Engineer: The target is glycerol-3-phosphate acyltransferase PlsY from Thermoflexus: MELGLRIGLWTLIAGGMGALPLAWAIGRWGMGVEIRSFGDGNPGAMNVLRAGGWRWFLPALLLEFLKGAAPIALARWIGGLSGWALVPPALAAPLGHAFTPWLRFRGGKALAVTFGVWCGLTEWRVPMLLGGLFAVTLRLFRAEGQAVRAGMLALNLLLGGAALAGFADISLWAVALGHTLLLFWTHRRSS

The starting minibinder is: MSKAEKIAKEMEEERKNNNTGMTALLILQNLEKGTPQYKEVMKLFKKFNKEVEDADPDYIDDVKDKYYDKFLKLFKKYKKYIIED

Predicted starting complex, target first:
Amino acid sequence: MELGLRIGLWTLIAGGMGALPLAWAIGRWGMGVEIRSFGDGNPGAMNVLRAGGWRWFLPALLLEFLKGAAPIALARWIGGLSGWALVPPALAAPLGHAFTPWLRFRGGKALAVTFGVWCGLTEWRVPMLLGGLFAVTLRLFRAEGQAVRAGMLALNLLLGGAALAGFADISLWAVALGHTLLLFWTHRRSS
Amino acid sequence: MSKAEKIAKEMEEERKNNNTGMTALLILQNLEKGTPQYKEVMKLFKKFNKEVEDADPDYIDDVKDKYYDKFLKLFKKYKKYIIED
């Protein structure tokens, strides 16, 4: 199969899987509640936690993570994609989540699926880095939106610096830029 | 403090967080299942869930505010049926 067709296929798979509102679905069909009626209205695992506790939260979080991780990992290992070829599918999964047609194109904040995509791209490396960055920024900033924006800017500085110094693939920095633009958008109503 | 007074305090705290879904659950958890009062609150809760599901996300907070007042009215109407420990 030609490379352009493989990129297109895996981008559609990643976007389609990302669009599945799995946390919302667990709320609606597992718990019998509309999780957007809780907290900030985000259809994500944190509102599953608020509505039904840890027993529903952990599966919701895992599924939202895996819907980003699985298509990227499979694009690498079965699809044979690497480098720049992974940028479209790596952006498609969180875009699918944020703009899911299943929720009238008003989806979630895409944090869990973004971590999943990075797990697919770099295994534990960037997820641990980003998790560490958010641990610091959540201590430094009182508001989630500020903490996420600061953490994503820090990720861009680290990956951009590593790419310019020759230590990392520049395509990872391109993914980080795309994720940053999306996460700024999805957290625009957060302080 | 009575159980009903404790629940009323918790409802006020959840209003600060715009957490109307939790307000509904607090009432439902403290009414006996199968009673007319439970069924009325559950019917309102189902209507609330559907209205939030159908709403433009920009207006979900307005729906939450409208339904908080409706749940508060039912809570006051049925507070004598709150299950004591």
């Amino acid at each position: 199969m030609e490379l352009g067709l493989r990129i297109g296929l895996w981008t559609l798979i990643a976007g389609g899987m990302g669009a599945l509102p799995l946390a919302w679905a667990i709320g609606r069909w597992g718990m019998g509640v509309e999780i957007r009626s809780f907290g900030d209205g985000n259809p994500g695992a944190m509102n599953v936690l608020r509505a039904g506790g840890w027993r529903w939260f952990l599966p919701a979080l895992l599924l939202e993570f895996l819907k980003g991780a699985a298509p990227i990992a499979l694009a690498r290992w079965i699809g044979g994609l690497s480098g720049w070829a992974l940028v479209p599918p790596a952006l498609a999964a969180p875009l699918g989540h944020a703009f899911t047609p299943w929720l009238r194109f008003r989806g979630g904040k895409a944090l869990a699926v973004t971590f999943g995509v990075w797990c697919g791209l770099t295994e534990w490396r960037v997820p641990m880095l980003l998790g560490g960055l958010f641990a610091v920024t959540l201590r430094l900033f009182r508001a989630e939106g500020q903490a996420v924006r600061a953490g994503m800017l820090a990720l861009n500085l680290l990956l951009g610096g590593a790419a310019l110094a020759g230590f990392a693939d520049i395509s990872l920095w391109a993914v980080a830029l795309g994720h940053t633009l999306l996460l700024f958008w999805t957290h625009r109503r957060s302080s | 403090m009575s159980k009903a007074e404790k629940i009323a305090k918790e409802m006020e705290e959840e209003r600060k967080n715009n957490n109307t879904g939790m307000t509904a659950l607090l009432i439902l958890q403290n009414l006996e299942k199968g009673t007319p009062q439970y069924k009325e609150v559950m019917k309102l809760f189902k209507k609330f869930n559907k209205e939030v599901e159908d709403a433009d996300p920009d207006y979900i907070d307005d729906v939450k505010d409208k339904y908080y007042d409706k749940f508060l009215k039912l809570f006051k109407k049925y507070k004598k049926y709150i299950i004591e420990d």

Analyst: Every structure and change in binding discussed here is predicted, not measured.

Engineer: What comes of changing the binder's N to I at position 19 and N to F at position 49?

Analyst: Predicted binding is much weaker than for the start, our reference. Binder N19, in a loop, rests against target F38, and N19 and N49 hydrogen-bond to the target backbone at G39 and E34 respectively. Neither new side chain can make such bonds, a plausible cause, but the variant has no reliable pose.

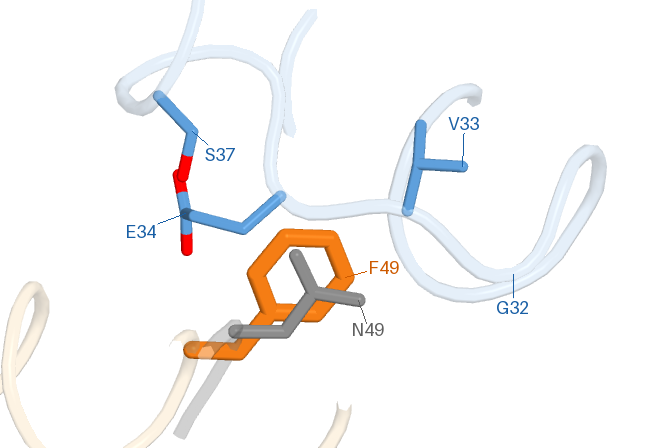
N to F at position 49 near target V33 and E34, with the old side chain gray, the new one orange and target residues blue. The close-ups each come from a single predicted structure, whose polar contacts are dashed; some don't hold up in repeat predictions, and the text doesn't count them.

Engineer: And D to W at position 54?

Analyst: It is a poorer predicted binder. The backbone of binder D54, in helix 3, bonds to target R104. Tryptophan may fit badly there, though its placement is uncertain.

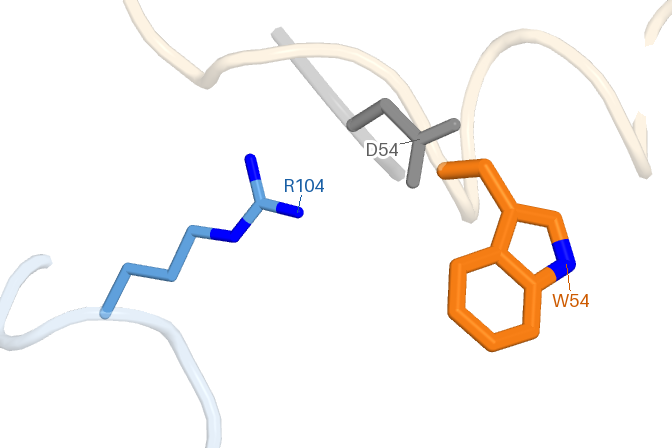
D to W at position 54, beside target R104.

Engineer: What about G to V at position 21 with D to G at position 58?

Analyst: Predicted binding is far weaker, with no dependable pose. Binder G21, in helix 2, bonds backbone to backbone with target S37, while D58, in helix 4, forms a salt bridge with target R106. Crowding at the first site or lost charge at the second could be responsible.

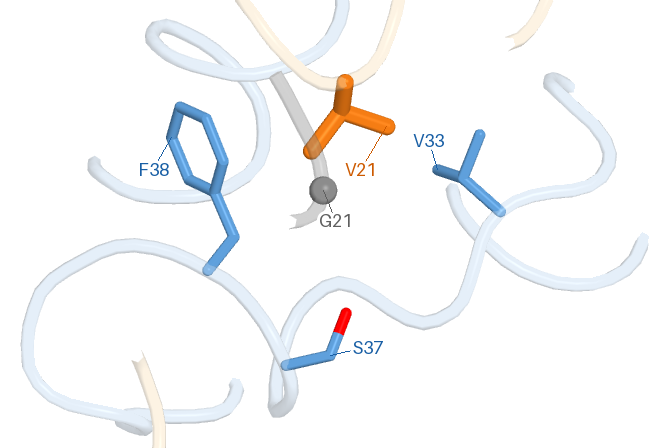
G to V at position 21, near target V33, S37 and F38.

Engineer: N to V at position 19 and I to Q at position 60?

Analyst: That makes a much poorer predicted binder, whose position is unresolved. Valine lacks the amide that bonds to target G39, and glutamine replaces a hydrophobic helix 4 residue lying against target R36. Either could matter.

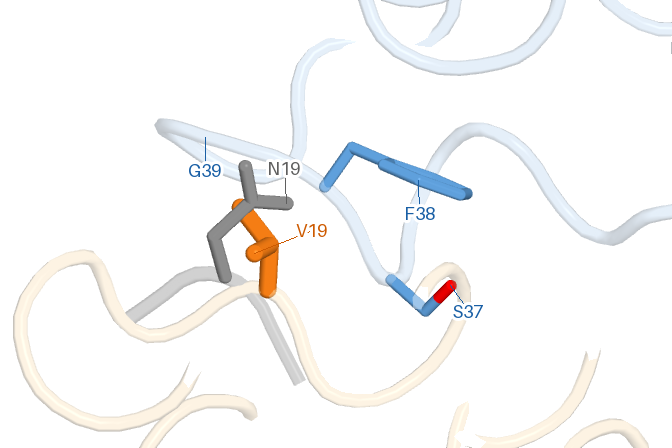
N to V at position 19, near target S37, F38 and G39.

Engineer: How do N to L at position 17 and P to G at position 57 fare?

Analyst: Predicted binding is weaker, and no clear pose emerges. Binder N17, in helix 1, only grazes target G39, whereas P57 sits against target R106. Glycine might loosen helix 4, but the two effects cannot be separated.

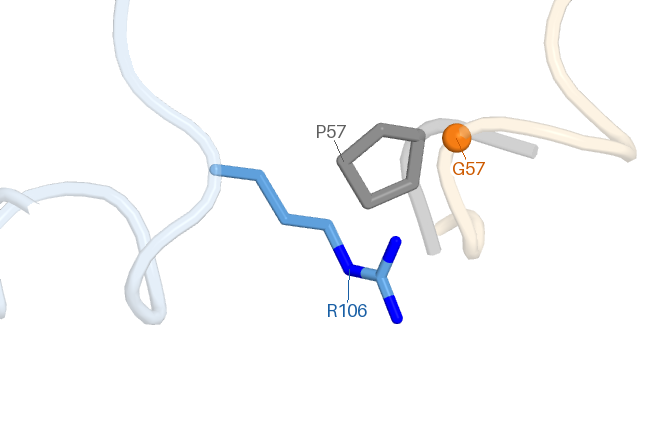
P to G at position 57, beside target R106.

Engineer: E to F at position 53, together with K to F at position 64?

Analyst: This is a better predicted binder and becomes the reference. Binder E53, in helix 3, touched target W24 and formed a salt bridge with R28. F53 instead lies across target R28, G32, V33 and E34, suggesting that a ring suits this surface. In helix 4, F64 meets target S37 as lysine did. Binder G21 and M22 gain backbone bonds to S37, while N49, D54 and P57 each lose a contact. Neither edit can take sole credit.

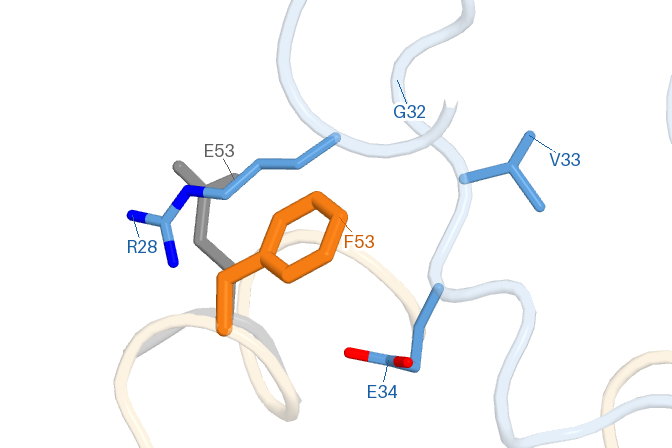
E to F at position 53 near target R28, G32, V33 and E34, with the old binder laid onto the new pose.

Engineer: What about M to G at position 22, F to L at position 48 and F to K at position 64?

Analyst: Predicted binding is stronger, so all three join F53 in the reference. The restored K64 now hydrogen-bonds to the backbone of target R36 and G39, which phenylalanine cannot do. Binder L48, in helix 3, keeps the contact with target S37. G22 gives up its bond to S37 and most of methionine's contact with target F38, while binder L25 reaches target A51 and the A55 backbone bonds to target R104. Smaller side chains may let the binder settle differently, though no edit is isolated.

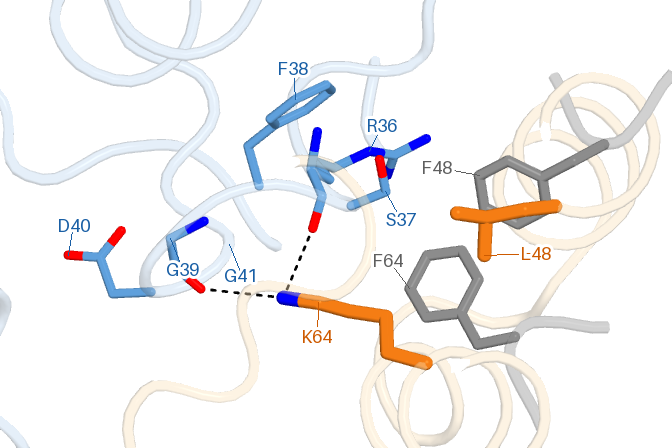
F to K at position 64 and F to L at position 48, near target R36 through G41.

Engineer: And K to A at position 64 alone?

Analyst: Predicted binding becomes much weaker. Alanine loses both bonds to the target backbone and the contact with S37, and binder N19, L48 and N49 lose some packing too. Lysine's reach and amino group appear to secure this arrangement.

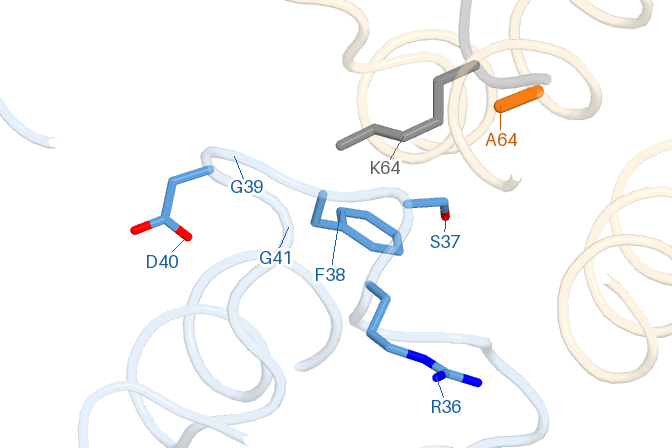
K to A at position 64, near target R36, S37 and G39.

Engineer: N to L at position 19 with G to T at position 21?

Analyst: The variant is a far poorer predicted binder and cannot be placed reliably. Leucine cannot copy asparagine's bond to target G39, and threonine may obstruct the close backbone approach to target S37.

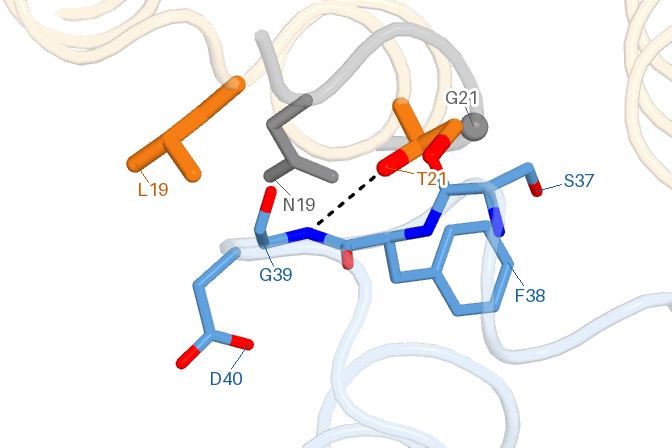
N to L at position 19 and G to T at position 21, near target S37 through D40.

Engineer: What does L to H at position 48 do?

Analyst: It gives weaker predicted binding. Histidine only brushes target S37, where leucine fitted closely. Binder F45 also loses contact with target F38, and N49 its bond to target E34. A hydrophobic residue seems to support this patch better.

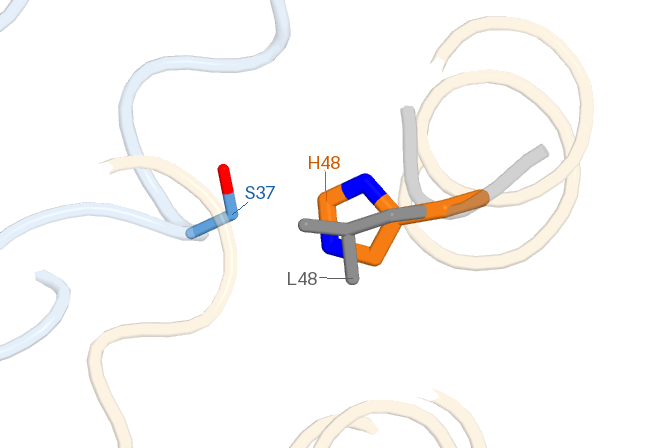
L to H at position 48, beside target S37.

Engineer: P to D at position 57?

Analyst: Predicted binding is much weaker. Proline touches target R104 and R106, while aspartate keeps only R106. An acid might look attractive beside two arginines, but proline's shape and rigidity apparently matter more.

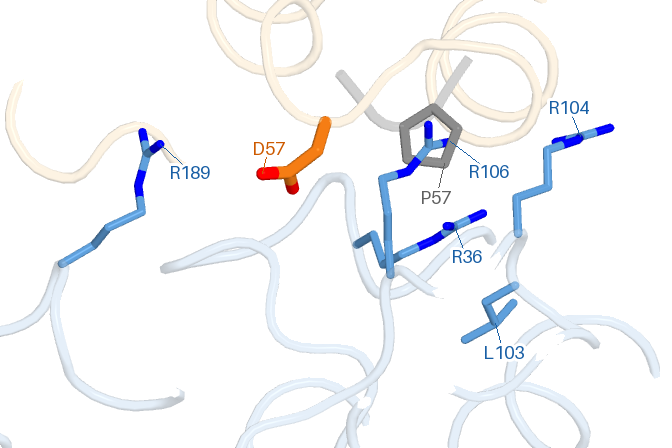
P to D at position 57, near target R104 and R106.

Engineer: How about N to W at position 19 and G to M at position 21?

Analyst: This is a much poorer predicted binder, without a trustworthy pose. Both edits add bulk where the reference bonds to the backbone of target S37 and G39, so crowding is a reasonable guess.

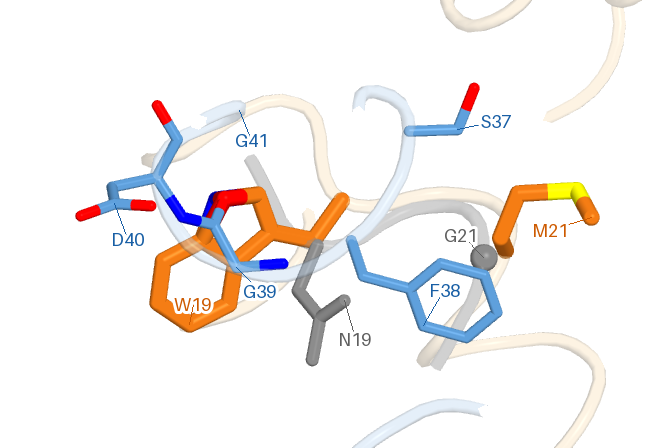
N to W at position 19 and G to M at position 21, near target S37 through G41.

Engineer: L to P at position 25?

Analyst: Predicted binding is far weaker. Leucine nestles against target F38 and A51, whereas proline makes no lasting contact, and binder F45, L48 and A55 also lose contacts. Lacking a backbone amide hydrogen, proline probably distorts helix 2 as well.

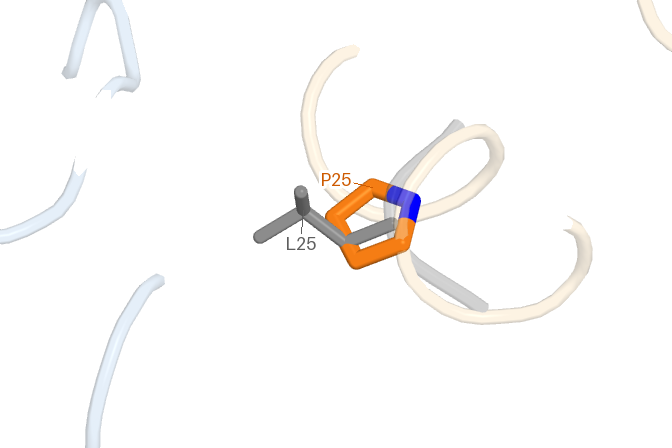
L to P at position 25, with the old binder laid onto the new pose and no target residue close enough to draw.

Engineer: F to Y at position 53, plus P to Q at position 57?

Analyst: The pair makes a much poorer predicted binder. In this reference, F53 only skims target R28, E34 and R36, while tyrosine settles against W24. Q57 keeps target R106 but loses R104. Binder D58 loses its salt bridge, and I60 its contact with target R36. A disturbed helix 4 would fit the other P57 replacements, though tyrosine may contribute.

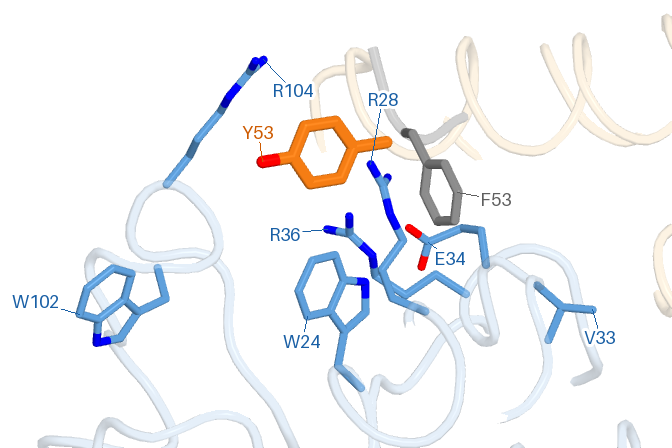
F to Y at position 53, near target W24, R28, E34 and R36.

Engineer: What about N to F at position 49 by itself?

Analyst: Predicted binding is much weaker. The ring touches target R28 and E34, but gives up V33 and the bond to the E34 backbone. Binder D54 gains a salt bridge with target R104, while F45, A55 and P57 lose contacts. This helix 3 site seems to need a compact hydrogen-bonding group.

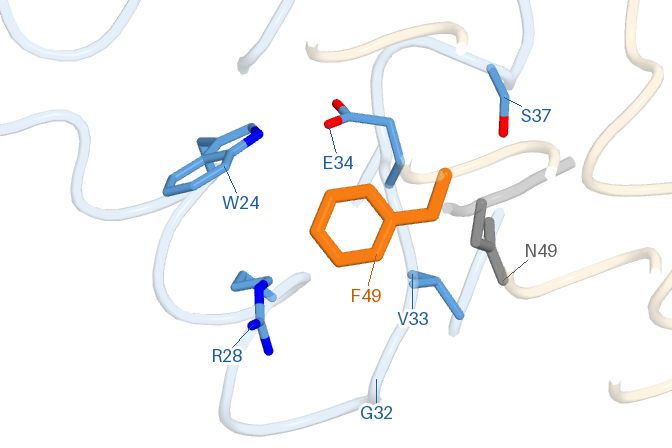
N to F at position 49, near target R28, V33 and E34.

Engineer: N to V at position 19 and L to E at position 25?

Analyst: That is a far poorer predicted binder, with no settled pose. Valine cannot supply the side-chain bond to target G39, and glutamate puts a charge where leucine met the nonpolar target residues F38 and A51. Both are plausible costs.

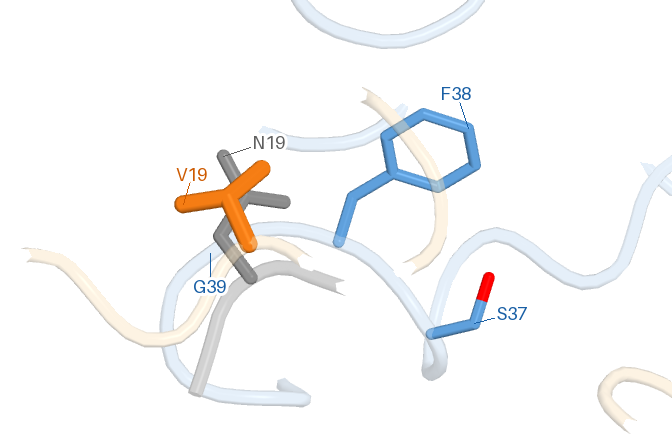
N to V at position 19, beside target S37, F38 and G39.

Engineer: And N to D at position 19?

Analyst: Predicted binding is stronger, making this the reference. Aspartate is close to asparagine in shape, still lies against target F38 and G39, and still bonds to the G39 backbone. Binder A55 loses its bond to target R104, so the contacts do not explain the gain.

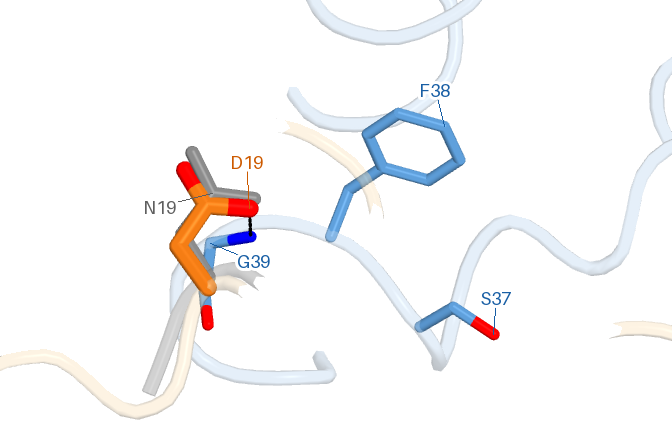
N to D at position 19, near target S37, F38 and G39.

Engineer: Which design is best overall?

Analyst: The one carrying D19, G22, L48 and F53, a far better predicted binder than the start: MSKAEKIAKEMEEERKNNDTGGTALLILQNLEKGTPQYKEVMKLFKKLNKEVFDADPDYIDDVKDKYYDKFLKLFKKYKKYIIED

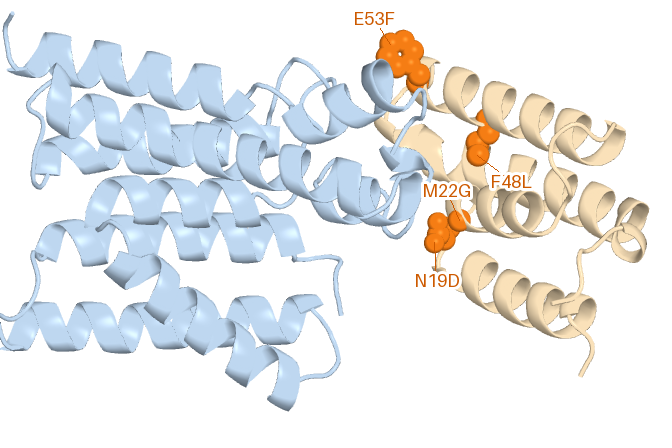
The whole final complex, with the target pale blue, the binder pale orange and side chains that differ from the start as orange spheres.

Engineer: What does this target want from a binder?

Analyst: The predictions favor a close fit along target V33 to G39, with hydrogen bonds to its backbone. On the binder, that means a small polar residue at 19, preferably aspartate, with glycine at 21, asparagine at 49 and lysine at 64. Around them, hydrophobic L25, F45, L48, V52 and I60 supply packing, and F53 meets target W24 and R28. Binder P57 rests against target R104 and R106, and D58 pairs with R106.

The predictions disfavor alanine at 64, phenylalanine at 49, histidine at 48, proline at 25 and replacing P57. Hydrophobic residues at 19 and anything larger than glycine at 21 also look best avoided, although that evidence comes only from paired edits.